Engineer: What is the target?

Analyst: The cell division protein SepF from a Candidatus Lokiarchaeota archaeon, possibly just one domain. The site is a hydrophobic, largely helical patch bordered by strands and polar loops.

Engineer: The target sequence is MKITAEEKQVNPPVYIRKLELQDQRDLKHISENLAKNRILFVQTRLFFEQHQHDLITLKNTMNKLKQICMRHGGSVGRIGDDILVLTPNDQIKLY

The starting nanobody, numbered sequentially rather than by an antibody scheme, is DVQLVESGGGLVQPGGSLRLSCAASESTIANSIMAWYRQGPGEQRELVAVIMSSGGAPYADSVKGRFTISRDNAKNMVYLLMSNLRPEDTAVYYCNRFFQDPWGQGTQVTVSS

Predicted complex (target, then binder):
């Protein structure tokens, strides 16, 4: 009996990237990185400082971020006070 | 496991006041961005107020001038002082770290004559 050995890339590397969120323009960069199956650690301190008097912008930006992540099948979590963890698909679970 | 417990709700007449409390027991919320949310009957949960770690406190337009969010870091508490209450303020109110889903039962506020 002969077993044919063929190379398969079953589990490509998964990259982790740190990004900054300052305003809604950064949402495109976040979406692009999720589309590349990257786990993102998003620093949000500047976003909150810049918009600390504008609840509408805070709410809308965060809702859009959640929607972007869900469209890729991922989840959003929080680490500490100002870091968000975004997963790029439904195979990487937050708990 | 972080537990946040809301309290202070009740039945109140239009024009009345209530103070809601949010107590954290297992971890500090002193440097956290904290928020109050509410969900009225048949409505989606909405963000009402946020208190920043720096002290800034934005509000939804529907409650500006009537609600005040505050914190007492020494007691690990966040508050929502609600004044001049209206029937449309009737909801279950939830406290949580901003951008996390509410976790507890919330506290019911009913504004009715």
């Amino acid at each position: 009996m002969k077993i044919t050995a063929e190379e398969k890339q079953v589990n490509p590397p998964v990259y982790i990237r740190k990004l900054e969120l300052q305003d809604q323009r950064d949402l495109k960069h976040i979406s692009e990185n999720l589309a590349k199956n990257r786990i993102l650690f998003v620093q949000t301190r500047l976003f909150f400082e810049q918009h600390q008097h504008d609840l509408i912008t805070l709410k809308n930006t965060m809702n859009k971020l959640k929607q972007i992540c869900m469209r890729h099948g991922g989840s959003v979590g929080r680490i500490g006070d100002d870091i968000l963890v975004l997963t790029p698909n439904d195979q990487i679970k937050l708990y | 496991d972080v537990q946040l417990v809301e309290s202070g709700g009740g039945l109140v007449q239009p024009g009345g006041s209530l103070r809601l409390s949010c107590a954290a027991s297992e971890s500090t919320i002193a440097n956290s961005i904290m928020a109050w949310y509410r969900q009225g009957p048949g409505e989606q949960r909405e963000l009402v107020a946020v208190i920043m770690s720096s002290g800034g406190a934005p509000y939804a337009d529907s409650v500006k001038g009537r609600f005040t969010i505050s914190r007492d870091n020494a007691k690990n508490m966040v508050y929502l002082l609600m004044s001049n209450l209206r029937p449309e303020d009737t909801a279950v109110y939830y406290c949580n770290r901003f951008f996390q889903d509410p976790w507890g039962q919330g506290t019911q506020v009913t504004v009715s004559s």

How do we judge replacements in this binder?

Analyst: Each round is compared with the running best. All structures and outcomes here are computed, not measured.

Engineer: We begin with N31G/I33V in CDR1. Binder Asn31 grazes target Asp81, and Ile33 rests on target Phe48.

Analyst: This is predicted to bind far better and becomes the running best. Gly31 and Val33 keep the same contacts, which leaves the gain unexplained.

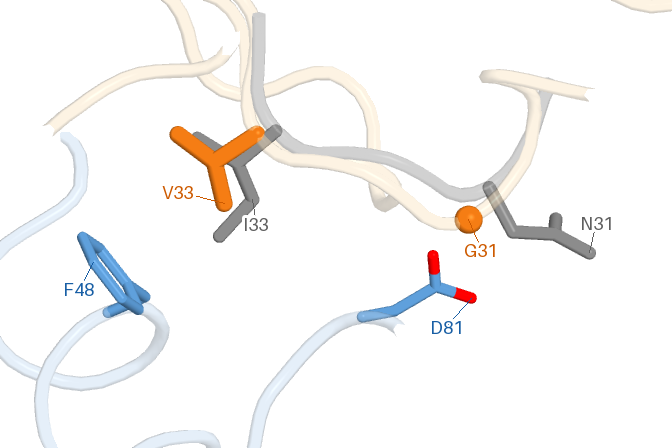
N31G/I33V beside target Phe48 and Asp81, with old side chains gray, new ones orange and target residues blue. Each close-up shows one of several predicted models, with close polar atoms joined by dashes; the description keeps to bonds found in a majority of the models.

Engineer: What about G31Y/Y59F? Binder Gly31 and Tyr59 only brush target Asp81 and Leu55, respectively.

Analyst: Predicted binding is worse, so we drop it. Both contacts stay marginal and offer no explanation.

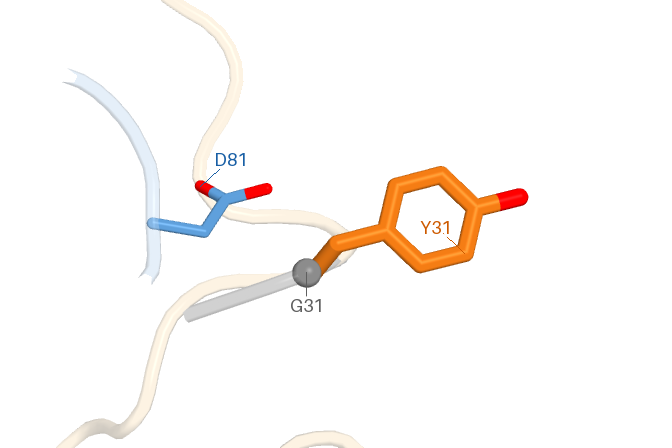
G31Y near target Asp81.

Engineer: And G31R/S54Y? Binder Gly31 skims target Asp81, and Ser54 now just skims target Gln52.

Analyst: It is predicted to bind about the same, and the running best stays. Arg31 forms a salt bridge with Asp81, while Tyr54 remains peripheral. Exposure to water may limit that bridge's value.

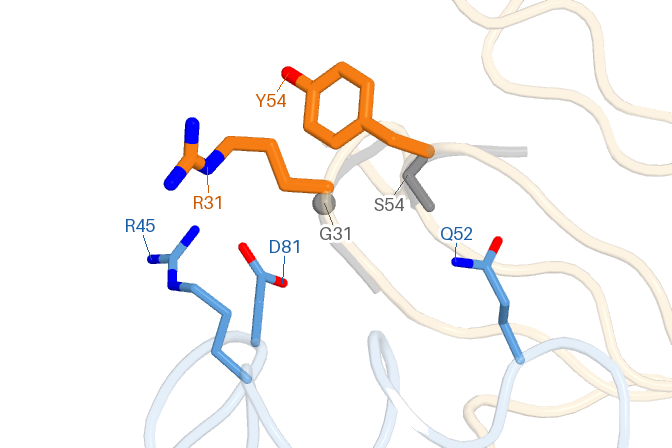
G31R/S54Y with target Arg45, Gln52 and Asp81.

Engineer: Next is P58T/Y59S in CDR2. Binder Pro58 lies against target Gln52, His53 and Leu55, which Tyr59 grazes.

Analyst: We discard this pair, as it is predicted to bind far worse. Thr58 misses Gln52, Ser59 stays marginal, and binder Met52 leaves target Leu58. The loop may sit differently, but neither replacement can be singled out.

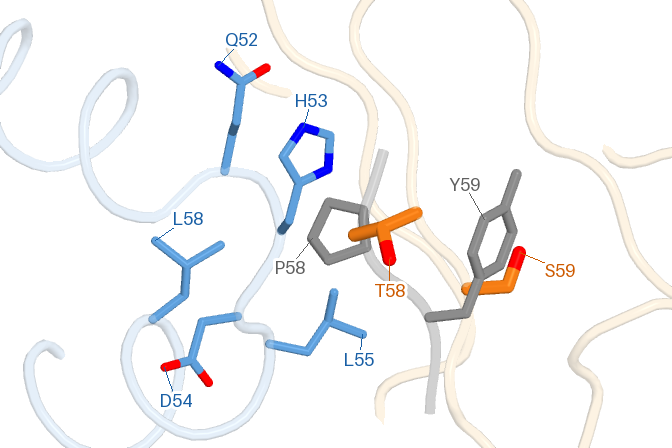
P58T/Y59S with target Gln52, His53, Asp54, Leu55 and Leu58.

Engineer: How does G31H/M52K fare? Binder Gly31 brushes target Asp81, while Met52 nestles among target Phe48, Gln52 and Leu58.

Analyst: Far worse binding is predicted, so the running best holds. No reliable bound arrangement emerges. Putting lysine's charge against hydrophobic residues is a plausible cause, though His31 could contribute.

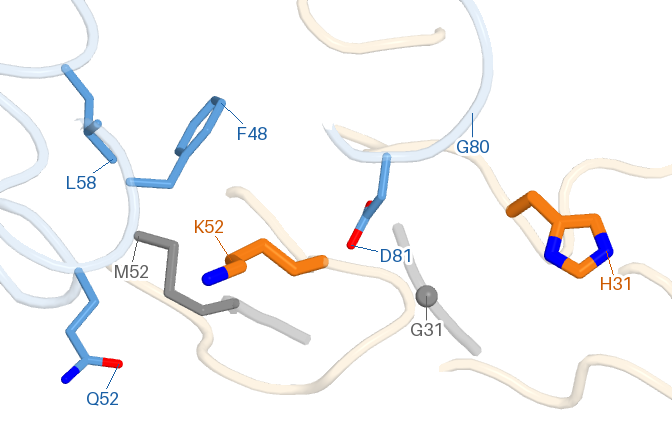
G31H/M52K with target Phe48, Gln52, Leu58, Gly80 and Asp81.

Engineer: In CDR3, take F99P/Q100V. Binder Phe99 contacts target Met62, Lys66 and Leu84, and Gln100 hydrogen-bonds to target Arg78.

Analyst: The pair is predicted to bind better and is carried forward. Pro99 keeps Met62 and Leu84, and its backbone hydrogen-bonds to Lys66. The backbones of binder Val100 and Phe98 bond to Arg78, and binder Val50 reaches target Leu58. Proline and valine both restrict backbone motion, which may hold the loop against the target's strand.

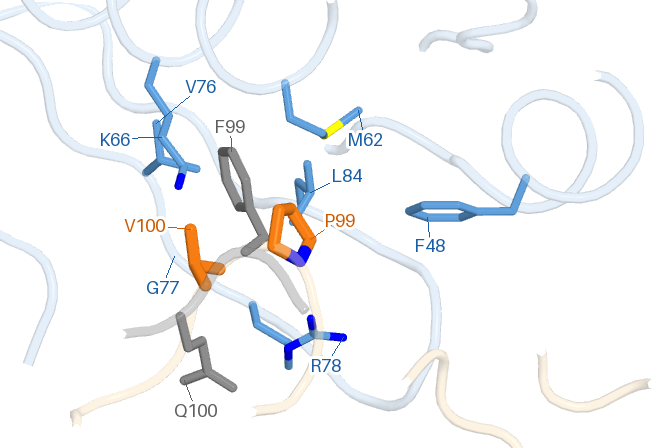
F99P/Q100V with target Phe48, Met62, Lys66, Val76, Gly77, Arg78 and Leu84.

Engineer: Now G56A/P58A. Binder Gly56 hardly reaches target Gln52, while Pro58 covers target Gln52, His53 and Leu55.

Analyst: Predicted binding is essentially unchanged, so neither is kept. Ala58 loses Gln52, but Ala56 picks it up, and binder Ala57's backbone bonds to His53. These changes may cancel.

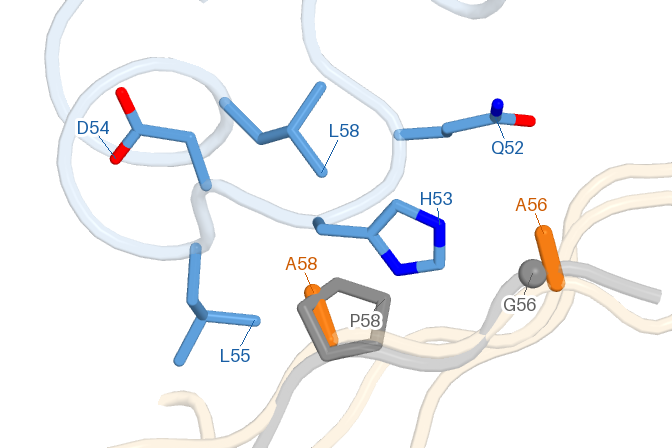
G56A/P58A with target Gln52, His53, Asp54, Leu55 and Leu58.

Engineer: What of S32K/V33K? Binder Ser32 hydrogen-bonds to target Asp81, and Val33 leans on target Phe48.

Analyst: That design is predicted to bind far worse and is set aside. Lys32 scarcely meets Asp81. Lys33 retains Phe48 and forms salt bridges with target Asp81 and Asp82, but binder Val50, Phe98 and Pro99 each lose a contact. Reaching those acids may pull the binder out of position.

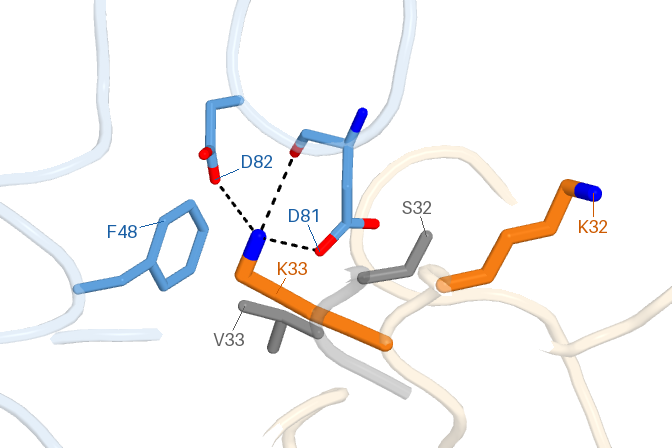
S32K/V33K with target Phe48, Asp81 and Asp82.

Engineer: Consider S54N/G56A/D101G. Binder Ser54 and Gly56 skim target Gln52, and Asp101 has a salt bridge with target Arg78.

Analyst: Together they are predicted to bind better, giving a new running best. Asn54 hydrogen-bonds to Gln52, Ala56 presses against it, and binder Val100 gains target Val76. Gly101 has no lasting contact. The closer fit may outweigh the lost bridge, though the credit cannot be divided.

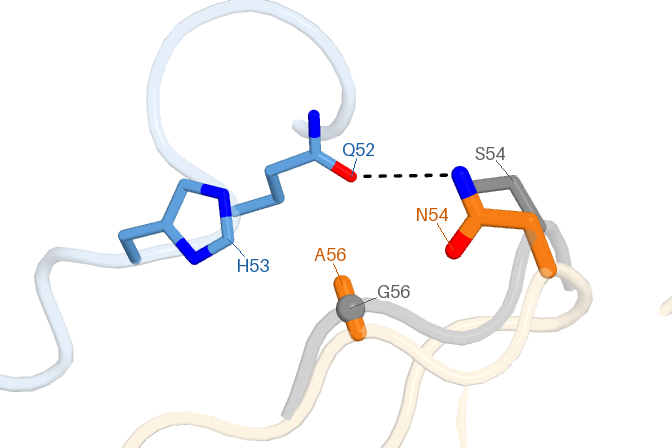
S54N/G56A beside target Gln52 and His53.

Engineer: Then A57W/Y59A/R97F. Binder Ala57 grazes target Gln52, and Tyr59 grazes target Leu55. Binder Arg97 lies against target Arg78, sharing its charge and bonding to it through the backbone.

Analyst: The trio is predicted to bind far worse and goes no further. Trp57 adds little, Ala59 loses touch, and Phe97 keeps the packing without the bond. Binder Val50, Met52 and Ala56 each shed a contact, suggesting a disturbed CDR2.

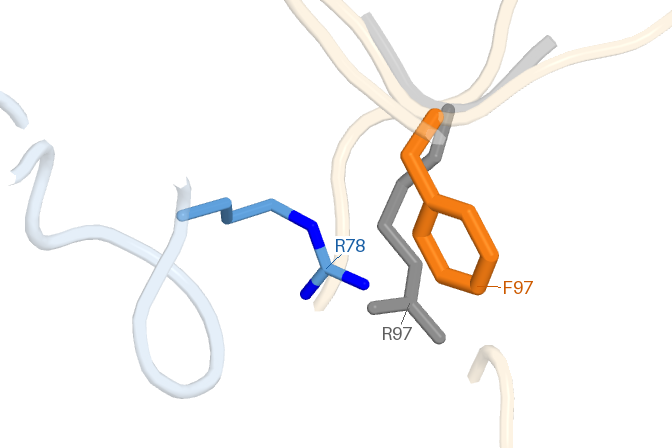
R97F beside target Arg78.

Engineer: How about S32R/V50T/Y59V? Binder Ser32 bonds to target Asp81, Val50 sits on target Leu55 and Leu58, and Tyr59 brushes Leu55.

Analyst: It is predicted to bind worse, so nothing carries over. Arg32 gains a salt bridge with Asp81 and Val59 stays marginal, but Thr50 loses Leu58, and binder Arg97's bonding shifts away from target Arg78. Threonine's hydroxyl may suit the leucines poorly.

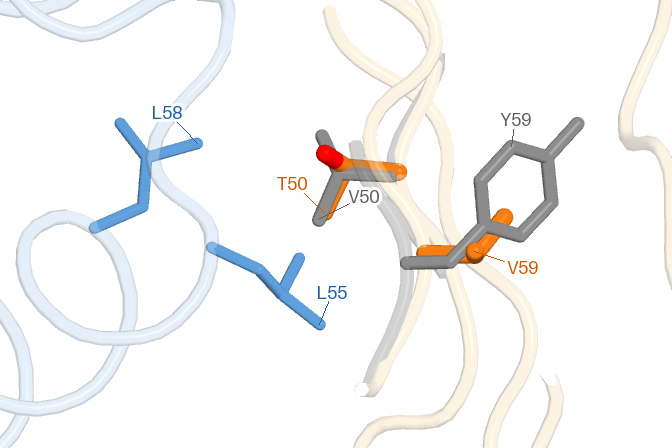
V50T/Y59V with target Leu55 and Leu58.

Engineer: And M52D/Y59F? Binder Met52 touches target Phe48, Gln52 and Leu58, while Tyr59 skims target Leu55.

Analyst: The prediction is worse binding, and the running best stands. Asp52 only grazes Gln52, Phe59 stays peripheral, and binder Val50 and Asn54 lose contacts. As with lysine, charge probably fits this hydrophobic spot badly, although Y59F also appeared in an earlier setback.

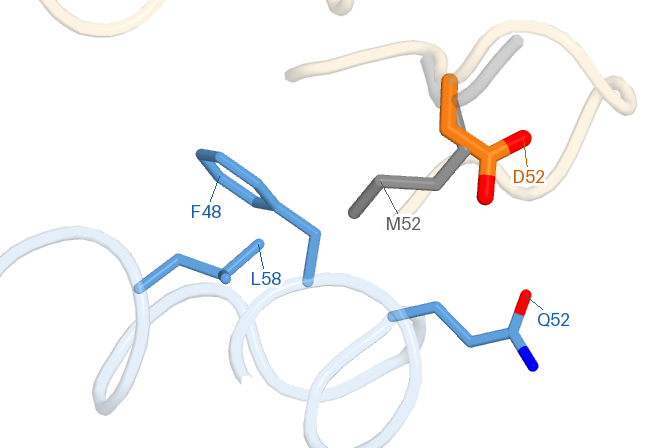
M52D with target Phe48, Gln52 and Leu58.

Engineer: Take P58S/R97F. Binder Pro58 meets target Gln52, His53 and Leu55, and Arg97 packs against and bonds to target Arg78.

Analyst: This is predicted to bind about equally well and is not adopted. Ser58 keeps His53 and Leu55, and Phe97 still lies on Arg78. Backbone bonds to Arg78 disappear, perhaps offset by binder Val100 settling against that strand. So R97F alone seems unlikely to explain its earlier round's large drop.

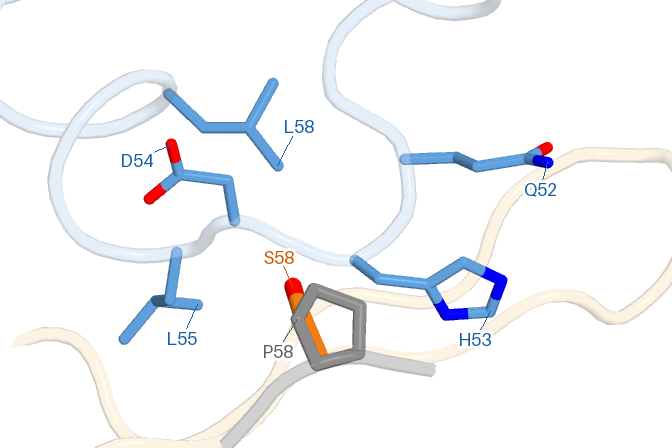
P58S with target Gln52, His53, Asp54, Leu55 and Leu58.

Engineer: Now V50F/P58I/F98E. Binder Val50 contacts target Leu55 and Leu58, and Pro58 contacts target Gln52, His53 and Leu55. Binder Phe98 covers target Phe48, Leu58 and Met62, its backbone bonded to target Arg78.

Analyst: These are predicted to bind far worse and are dropped. Phe50 trades Leu55 for Met62, Ile58 loses His53, and Glu98 gives up Leu58 while forming a salt bridge with target Lys66. That bridge probably cannot replace an aromatic ring amid hydrophobic residues.

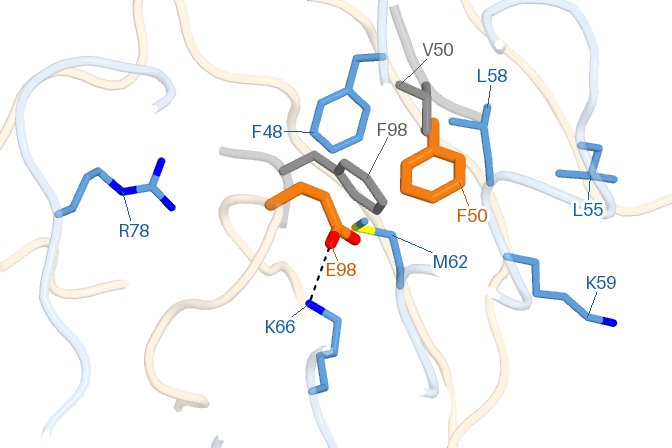
V50F/F98E with target Phe48, Leu55, Leu58, Lys59, Met62, Lys66 and Arg78.

Engineer: What about A56R/F98V? Binder Ala56 rests on target Gln52, and Phe98 spans target Phe48, Leu58 and Met62 while bonding to target Arg78.

Analyst: Binding is predicted to be far worse, leaving the running best in place. Arg56 keeps Gln52, but Val98 loses Leu58 and the backbone bond. Valine is hydrophobic, yet probably too short to fill the space.

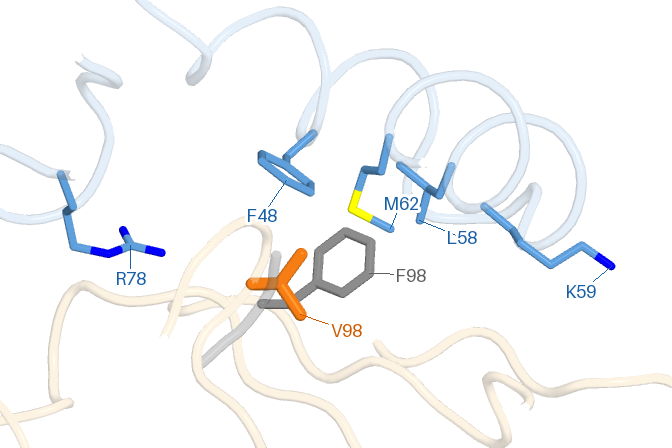
F98V with target Phe48, Leu58, Lys59, Met62 and Arg78.

Engineer: And S32K/Y59H/R97Y? Binder Ser32 bonds to target Asp81, Tyr59 grazes target Leu55, and Arg97 adjoins and bonds to target Arg78.

Analyst: No real change in binding is predicted, so the running best remains. Lys32 forms a salt bridge with Asp81, His59 stays marginal, and Tyr97 hydrogen-bonds to target Arg78, Asp81 and Gly80's backbone. These bonds may merely replace bonds to water. With S32K tolerated here, V33K looks the likelier problem earlier.

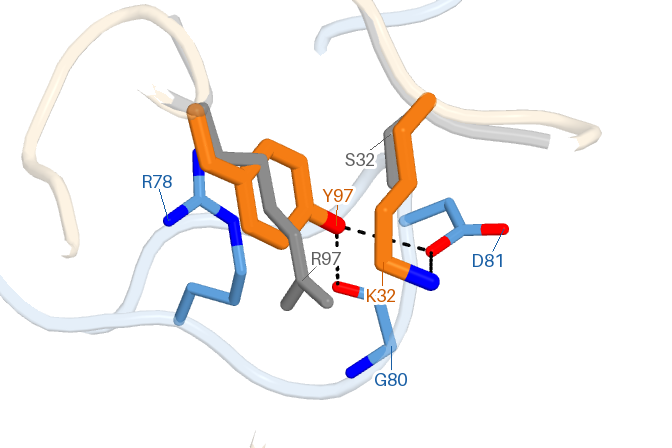
S32K/R97Y with target Arg78, Gly80 and Asp81.

Engineer: Which design is best overall?

Analyst: The one combining N31G/I33V, F99P/Q100V and S54N/G56A/D101G. It has a confidently modelled interface and is predicted to bind far better than the start.

Its sequence is DVQLVESGGGLVQPGGSLRLSCAASESTIAGSVMAWYRQGPGEQRELVAVIMSNGAAPYADSVKGRFTISRDNAKNMVYLLMSNLRPEDTAVYYCNRFPVGPWGQGTQVTVSS

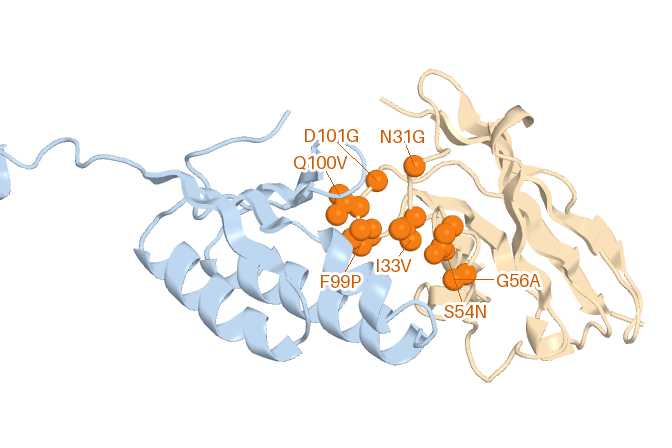
The final complex, with the target pale blue, the binder pale orange and side chains that differ from the start as orange spheres.

Engineer: What does this target want from a binder?

Analyst: The predictions favor hydrophobic cover for target Phe48, Leu55, Leu58 and Met62: a large ring at binder Phe98, a long uncharged chain at Met52, and compact nonpolar Val33 and Val50, alongside framework Leu47. They also favor binder Pro99 and Val100 against target Leu84 and Val76, with CDR3 backbone bonds to target Lys66 and Arg78. At the rim, binder Asn54 and Ala56 suit target Gln52, and Ser32 suits target Asp81. Binder positions 58 and 97 tolerate some variety.

The predictions argue against charge at binder positions 33, 52 and 98, and against shrinking Phe98, though those replacements all came with others. No round that adds a salt bridge improves predicted binding, so avoid trading hydrophobic packing for one.